The site on this DUF1902 domain-containing protein from Alcaligenaceae posed a problem of mixed chemistry. Its strands and adjoining helix presented greasy side chains interspersed with carboxylates, so a binder had to cover nonpolar surface without stranding charged groups away from water. The binder was a nanobody, and both chains are numbered sequentially here, without an antibody numbering scheme. No measured affinities support this account; the structures and outcomes are all predictions.

Target sequence: MYRVGLPFWKQVARAGLRVSFRVDVSYDKEAQVYLATSPDLKGFIVEAASMDELAREANEVVCMLMETKLHSSKAKAEPIYHHIGAAVASA

Starting nanobody: QVQLQESGGGLVQAGGSLRLSCAVSGIDASASSMYWYRQAPGKQRELVAIIGKRHYKDYADSAKGRFTISRDNTKNTVYLQMDNLKPEDTAVYYCNAVYRGSNYWGQGTQVTVSS

Structure prediction before any mutation:
């Protein structure tokens, strides 16, 4: 998949081809939520109590951001999750 | 029905401060991430600040160190504190929420910074 932020990624996405974007996931121990942000997609933020909820909300957020940035409901972007070095809450 | 209403804009001299408010109705202000955008005449709308459902905050490079986003859940309101304002900050400021697959926008509030 072609990555958001590479040359011509907007044209690829507008053509209806799937693009990818990196998602950094950490756990906020004080708030007891997972936090997802993206170095590739400005404005992407999801906070959720579980990874299942996070994945569902991420799909809603990315669709709205693609519509806002590209003026296209056809654009599809796949999150590629990376857990970053923030403390992971112990059970 | 989700509605967003901005207020607090006005005319201010460079170096001054303003606090914008976004009154939220139809949902709790903490139910979604909230955004501030701005649009100067002849320019595209640009992202200024983000506040997550909990504690996450982020800012555009042009706003870092000068603007602060916050939320008061008892008033169901999101704020943008703008300090050390510059003429380049002159724009209509919009608050925005993405909630359950829909975009919601306020009508905007004008901020004008004179030199």
């Amino acid at each position: 998949m072609y990555r958001v932020g590479l040359p011509f990624w907007k044209q690829v996405a507008r053509a209806g081809l799937r693009v990818s974007f990196r998602v950094d996931v950490s756990y906020d121990k004080e708030a007891q939520v997972y936090l997802a942000t993206s170095p590739d997609l400005k404005g992407f933020i999801v906070e959720a109590a579980s990874m299942d909820e996070l994945a569902r909300e991420a799909n809603e957020v990315v669709c709205m951001l693609m519509e806002t940035k590209l003026h296209s409901s056809k654009a599809k972007a796949e999150p590629i999750y990376h857990h970053i070095g923030a403390a992971v809450a112990s059970a | 029905q989700v509605q967003l209403q901005e207020s607090g804009g006005g005319l201010v001299q460079a170096g001054g401060s303003l606090r914008l408010s976004c009154a939220v109705s139809g949902i709790d202000a903490s139910a979604s991430s909230m955004y501030w955008y701005r649009q100067a005449p002849g320019k595209q709308r640009e992202l200024v600040a983000i506040i997550g459902k909990r504690h996450y905050k982020d800012y555009a490079d042009s706003a870092k160190g000068r603007f602060t986003i916050s939320r008061d859940n008892t008033k169901n309101t999101v704020y943008l504190q703008m300090d050390n304002l510059k003429p380049e900050d002159t724009a209509v400021y919009y608050c925005n929420a993405v909630y359950r697959g829909s975009n919601y926008w306020g009508q905007g509030t004008q901020v004008t910074v004179s030199s």

At the start, CDR2 lay along the target's strand from Ile45 to Glu47, while the binder's Tyr35 met the target's Gly43 and its Val98 met Met64. Each mutant was built on the current lead and compared with it.

The first mutant combined Tyr56 to His in CDR2 with Arg100 to Tyr in CDR3. The tyrosine had rested on the target's Leu35, Thr37 and Ile45, and the arginine had grazed Glu60. Predicted affinity decreased. No reliable binding pose emerged, and neither substitution could be blamed individually.

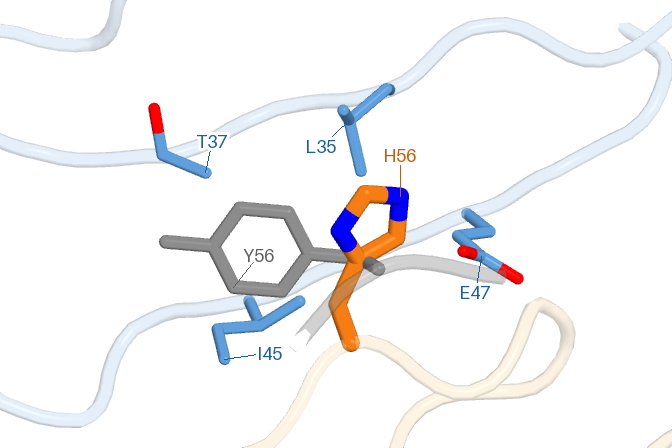
Tyr56 to His near the target's Leu35, Thr37, Ile45 and Glu47, with the old side chain gray, the new one orange and target residues blue. The close-ups each come from a single predicted structure, whose polar contacts are dashed; the text goes by what most predictions agree on, which may be fewer bonds.

Next came Lys53 to His with Tyr56 to Leu. Besides Tyr56's packing, this involved the lysine's hydrogen bonds to the target's Glu47 and salt bridge to Glu57. The modelled interaction got much weaker, and the pose was uncertain. A shorter, mostly neutral histidine would probably struggle to replace that salt bridge, though the leucine may also have mattered.

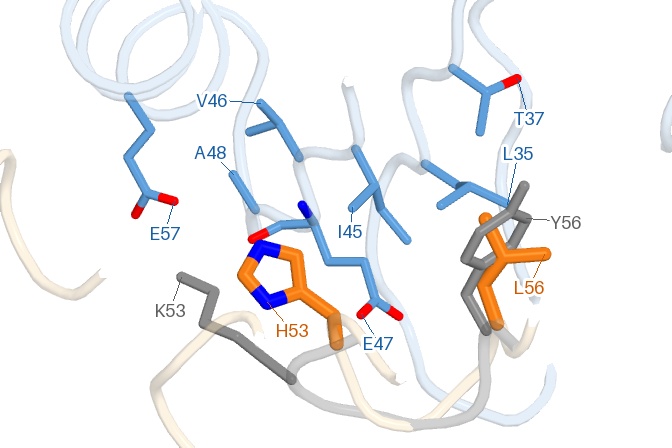
Lys53 to His and Tyr56 to Leu, overlaid on the earlier pose near the target's Leu35, Ile45, Glu47 and Glu57.

Lys57 to Thr changed a CDR2 residue with no consistent target contact. The calculation disfavored it and could not place the binder confidently. The contacts offered no explanation.

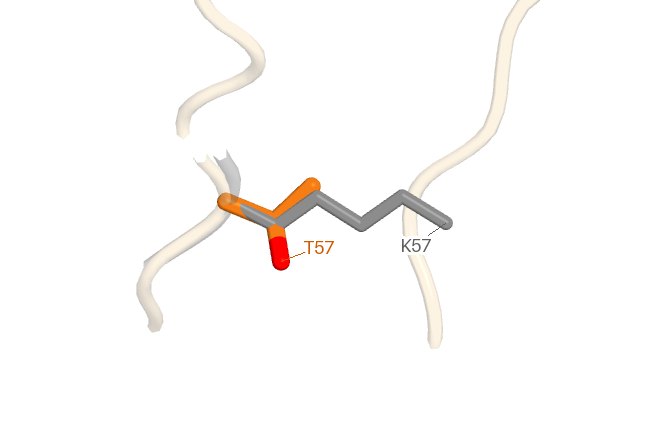
Lys57 to Thr, overlaid on the earlier pose, with no target residue close enough to draw.

Tyr56 to Arg replaced the ring lying on the target's Leu35, Thr37 and Ile45. This was predicted to diminish binding, again without a dependable pose. A flexible, charged chain may have suited that largely nonpolar patch poorly.

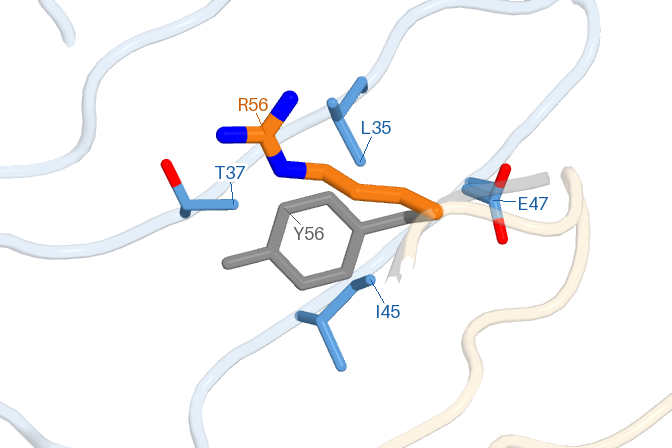
Tyr56 to Arg, overlaid on the earlier pose near the target's Leu35, Thr37, Ile45 and Glu47.

Ser33 to Tyr in CDR1 was paired with His55 to Asp in CDR2. The serine had only brushed the target's Ile45, and the histidine Asp28, Ala31 and Glu47. Predicted affinity increased, and this mutant became the current lead. Tyr33 lay against the target's Ile45, Val46 and Val61 and hydrogen-bonded to Glu57 and the Glu47 backbone, while Asp55 made no steady contact. The binder's Tyr35 gained packing on Leu65, and its Tyr56 left Thr37 and reached Asp28 and Glu47. Bridging strand and helix with Tyr33 was the likely benefit, although the pair was not separated.

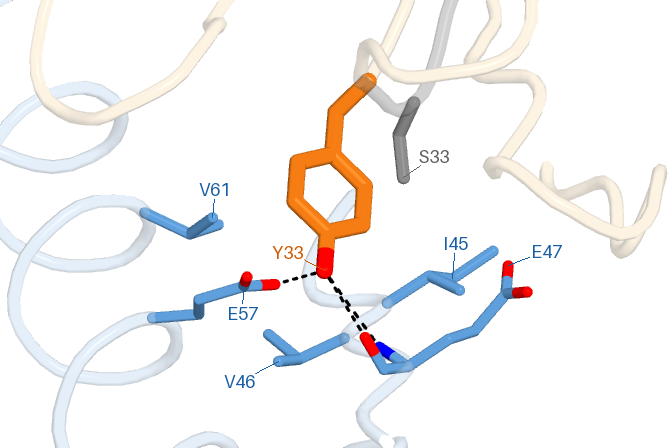
Ser33 to Tyr among the target's Ile45, Val46, Glu47, Glu57 and Val61.

Tyr56 to His was then tried alone. By now the tyrosine hydrogen-bonded to the target's Asp28 and leaned on Leu35, Ile45 and Glu47. The modelled interaction got stronger, and the histidine was carried forward. It kept those contacts and added side-chain and backbone hydrogen bonds to Glu47, probably because a compact ring with nitrogen donors fitted between the carboxylates. Its earlier showing may have reflected the accompanying Tyr100 or the different background.

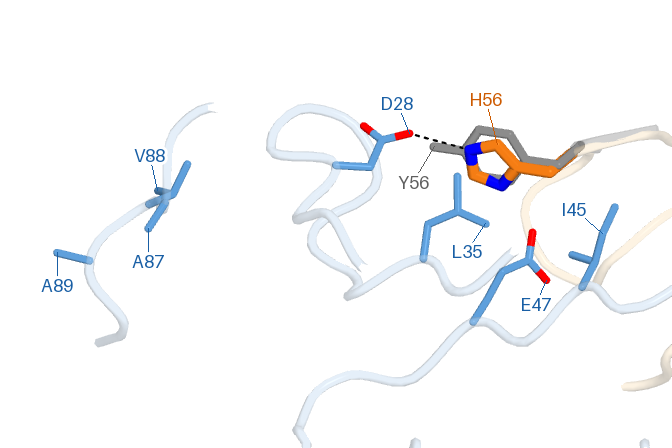
Tyr56 to His beside the target's Asp28, Leu35, Ile45 and Glu47.

Arg100 to His altered the CDR3 residue that skimmed the target's Glu60. Predicted affinity was essentially unchanged, so the current lead stayed. The histidine found no steady partner, suggesting that the arginine had contributed little.

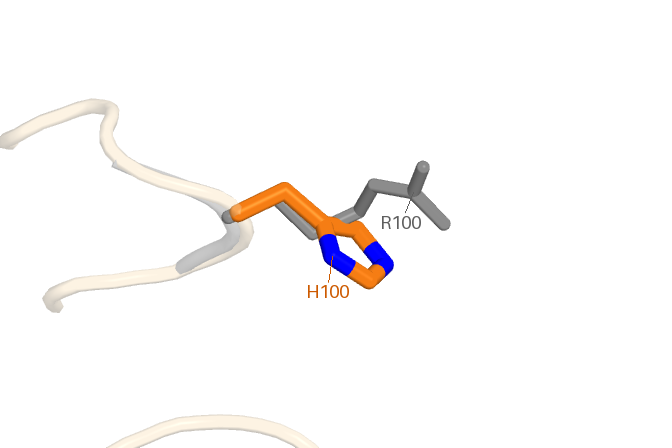
Arg100 to His, with no target residue near enough to show.

Gly52 to Asn in CDR2 came with Arg100 to Asp; the old residues had lightly touched the target's Glu47 and Glu60, respectively. The calculation strongly disfavored the pair. Asn52 pressed on Ile45 and the binder's Tyr35 regained Gly43, but Lys53 and His56 lost backbone hydrogen bonds to the target's Glu47, and His56 lost Asp28. A side chain at position 52 may have displaced the loop, and Asp100 near Glu60 may have added repulsion.

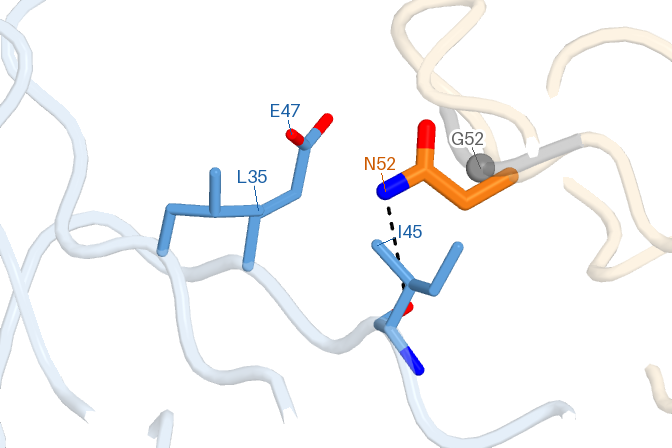
Gly52 to Asn near the target's Leu35, Ile45 and Glu47.

Ile50 to Leu reshaped a CDR2 side chain sitting on the target's Gly43 and Ile45. The modelled interaction held steady, and the substitution was not kept. Leucine covered the same residues, so either branching pattern apparently served.

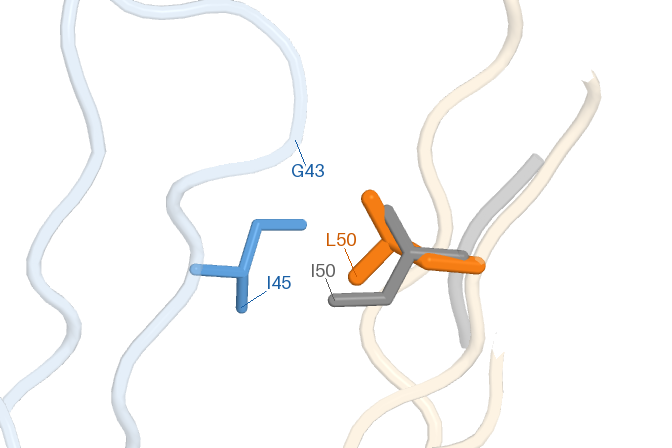
Ile50 to Leu against the target's Gly43 and Ile45.

Tyr33 to Phe removed the hydroxyl from a residue that contacted the target's Val46 and Val61 and hydrogen-bonded to Glu57 and the Glu47 backbone. Predicted affinity decreased sharply. The phenyl ring lay against Glu57 and Val61 without those hydrogen bonds, and new CDR3 contacts with Glu60 did not compensate. This isolated substitution pointed to the hydroxyl as an anchor.

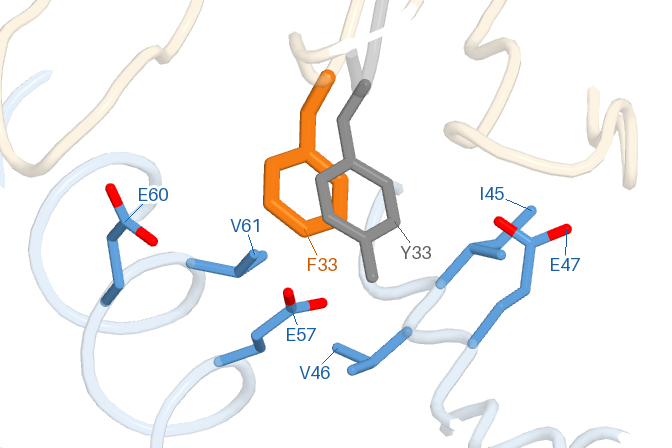
Tyr33 to Phe near the target's Val46, Glu47, Glu57 and Val61.

Another mutant joined Tyr33 to Leu with Arg100 to Phe, replacing that same tyrosine and the arginine at the fringe of the target's Glu60. It was predicted to diminish binding greatly. Leu33 scarcely reached Ile45 and Val61, Phe100 had no stable contact, and the binder's Tyr35 and His56 lost interactions too. Leucine presumably lacked both the reach and the polar tip.

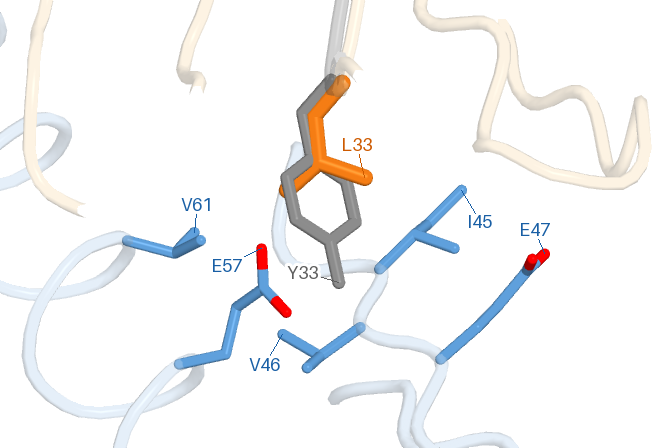
Tyr33 to Leu near the target's Ile45, Val46, Glu47, Glu57 and Val61.

Tyr33 to Phe was also combined with His56 to Lys, changing the residues that hydrogen-bonded to the target's Glu57 and Asp28, respectively, and both to Glu47. The modelled interaction got far weaker, with no trustworthy pose. Since Phe33 alone had been costly, the lysine's share was unclear.

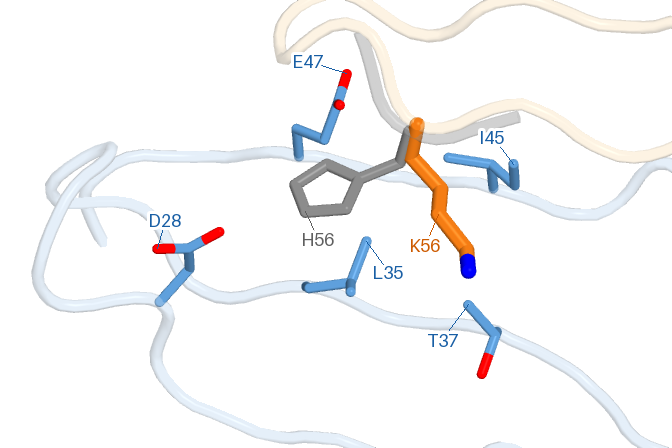
His56 to Lys, overlaid on the earlier pose near the target's Asp28, Leu35, Ile45 and Glu47.

Tyr59 to Gln changed a CDR2 residue in marginal contact with the target's Lys42. The calculation disfavored it heavily. Glutamine kept that faint contact, yet the binder's Lys53 and His56 lost backbone hydrogen bonds to Glu47, and His56 let go of Asp28. The tyrosine may therefore have supported the loop's shape.

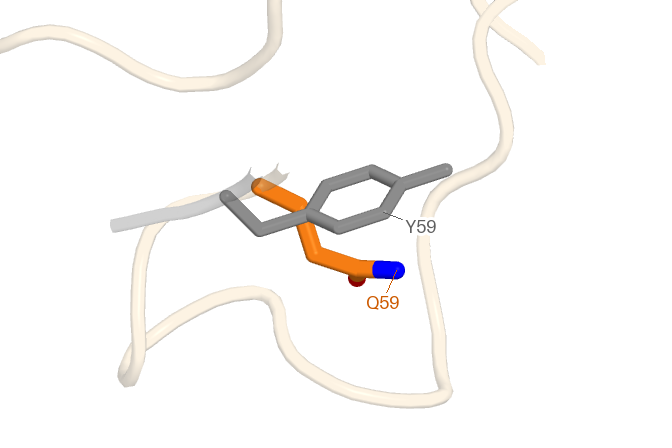
Tyr59 to Gln, with no target residue within drawing range.

Asp58 to Glu and Tyr59 to Asn followed. The aspartate had hydrogen-bonded to the backbone of the target's Gly43, beside the tyrosine's slight contact with Lys42. Predicted affinity decreased. Glu58 preserved the bond and Asn59 had no steady contact, while the binder's Lys53 and Arg54 lost backbone bonds to Glu47 and His56 lost Asp28. This again suggested a supporting role for Tyr59, though Glu58 could have contributed.

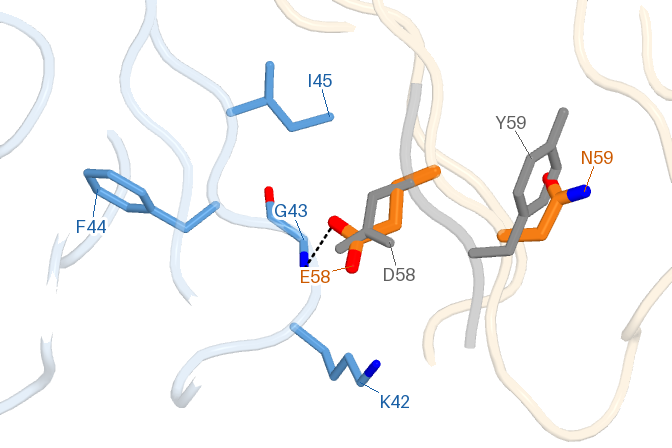
Asp58 to Glu and Tyr59 to Asn near the target's Lys42, Gly43, Phe44 and Ile45.

Arg54 to Tyr in CDR2 was made with Asn103 to Ser in CDR3. The arginine had lain across the target's Ala31, Val33 and Glu47, hydrogen-bonding to the Ala31 backbone and, through its own backbone, to Glu47; the asparagine had touched Met64. The pair was predicted to boost binding and became the current lead. Tyr54 kept the packing and the Glu47 bond but not the Ala31 bond, and Ser103 still met Met64. A ring may have suited the small nonpolar patch, but the contacts did not reveal which substitution helped.

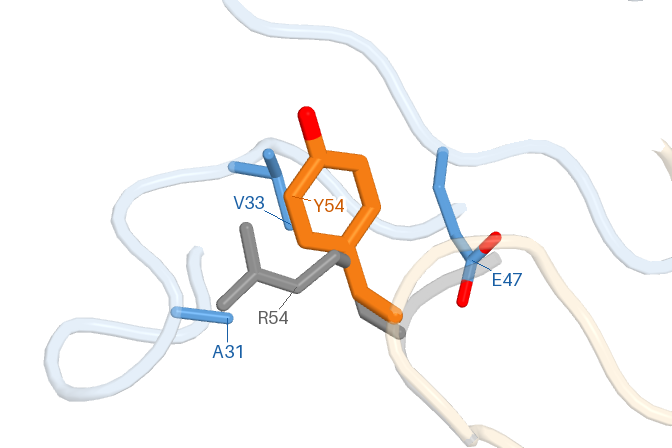
Arg54 to Tyr over the target's Ala31, Val33 and Glu47.

Gly52 to Arg with Tyr54 to Asn replaced the glycine close to the target's Glu47 and the ring covering Ala31, Val33 and Glu47. The modelled interaction weakened greatly, and no convincing pose remained. Crowding at position 52 was a plausible cause, although Asn54 could not be excluded.

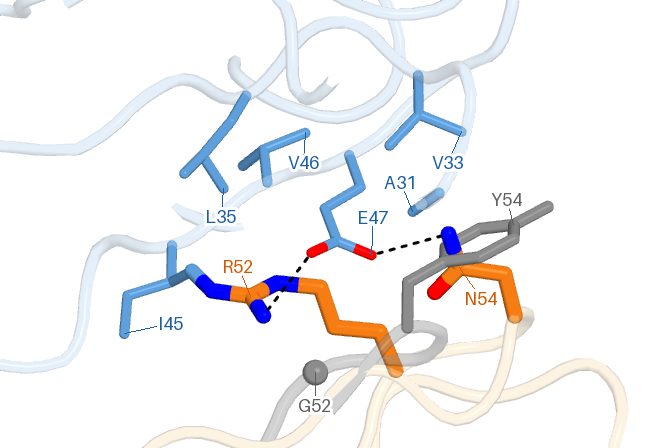
Gly52 to Arg and Tyr54 to Asn near the target's Ala31, Val33, Ile45 and Glu47.

Tyr54 to Val was paired with Val98 to Asn, changing that same ring and a CDR3 residue resting on the target's Met64. Predicted affinity stayed about level, leaving the current lead in place. Val54 lost Val33 but retained Ala31 and Glu47, including the backbone bond, and Asn98 still touched Met64. A ring at position 54 thus seemed dispensable.

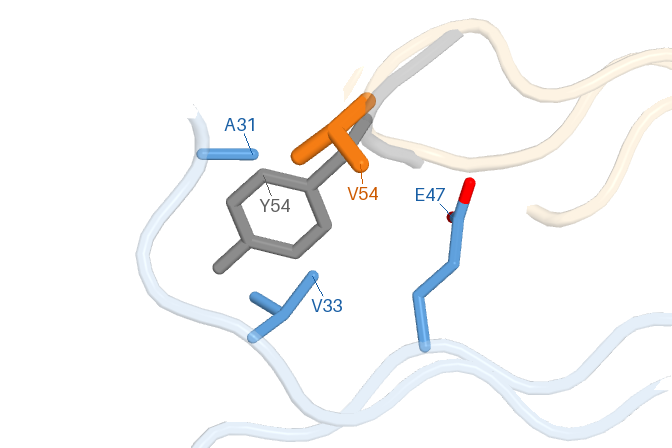
Tyr54 to Val beside the target's Ala31, Val33 and Glu47.

Tyr33 to Asn with Ser103 to Ala altered the strand-to-helix bridge and the serine on the target's Met64. This mutant was strongly disfavored by the calculation. Asn33 kept the hydrogen bonds to Glu57 and the Glu47 backbone but lost Val46 and Val61. Ala103 only grazed Glu60, and the binder's Tyr35 left Leu65. Hydrogen bonding without the ring appeared insufficient, with the caveat that Ala103 also lost packing.

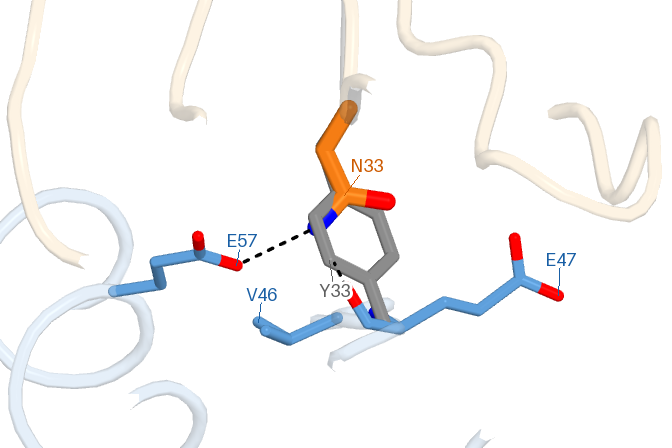
Tyr33 to Asn near the target's Val46, Glu47 and Glu57, with the earlier binder overlaid on the new pose.

Tyr33 to Phe with Ser103 to Asn involved the same tyrosine bridge and Met64 contact. Predicted affinity decreased steeply. Asn103 still met the target's Met64, while Phe33 lay on Val46 and Glu47 without hydrogen bonds, again implicating the missing hydroxyl.

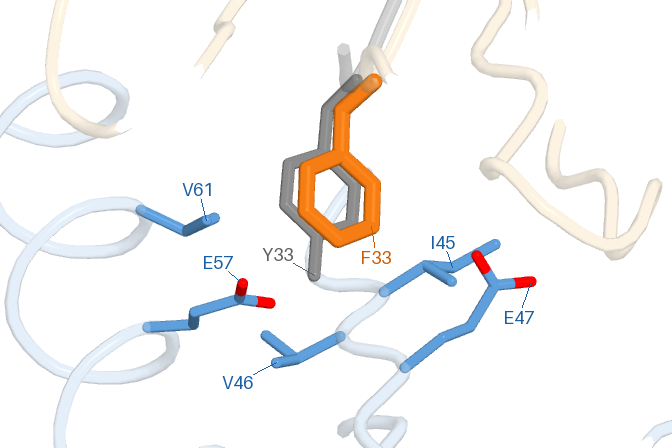
Tyr33 to Phe beside the target's Ile45, Val46, Glu47, Glu57 and Val61.

The best design overall carried Ser33 to Tyr, Arg54 to Tyr, His55 to Asp, Tyr56 to His and Asn103 to Ser. Its predicted binding was far stronger than the starting nanobody's, and its interface was modelled with confidence.

Final nanobody: QVQLQESGGGLVQAGGSLRLSCAVSGIDASASYMYWYRQAPGKQRELVAIIGKYDHKDYADSAKGRFTISRDNTKNTVYLQMDNLKPEDTAVYYCNAVYRGSSYWGQGTQVTVSS

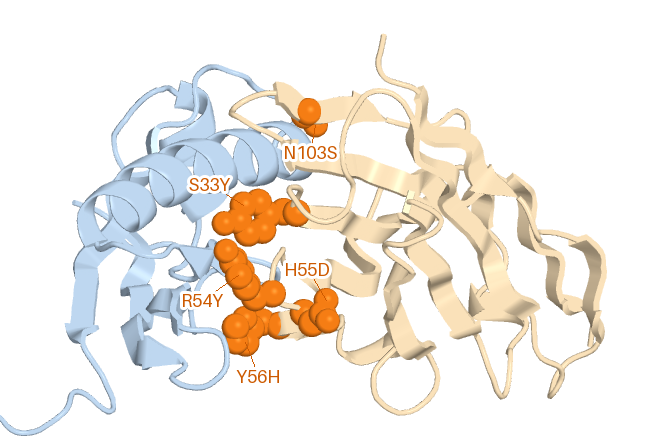
The final complex, with the target pale blue, the binder pale orange and side chains differing from the start as orange spheres.

The predictions favored a binder that tied the target's strand to its helix with a tyrosine at position 33, the ring on Val46 and Val61 and the hydroxyl bonding to Glu57 and the Glu47 backbone. They also favored a CDR2 fastened along the target's Glu47, with Lys53 reaching Glu57 and, once Tyr33 was present, His56 between Asp28 and Glu47. Binder position 50 accepted isoleucine or leucine, position 54 tyrosine or valine, and position 100 arginine or histidine, while small residues at 98 and 103 met the target's Met64. The changes to avoid were removing either the hydroxyl or the ring of Tyr33, replacing Tyr59 with a polar amide and, on less direct evidence, giving Gly52 a side chain or surrendering the charge of Lys53.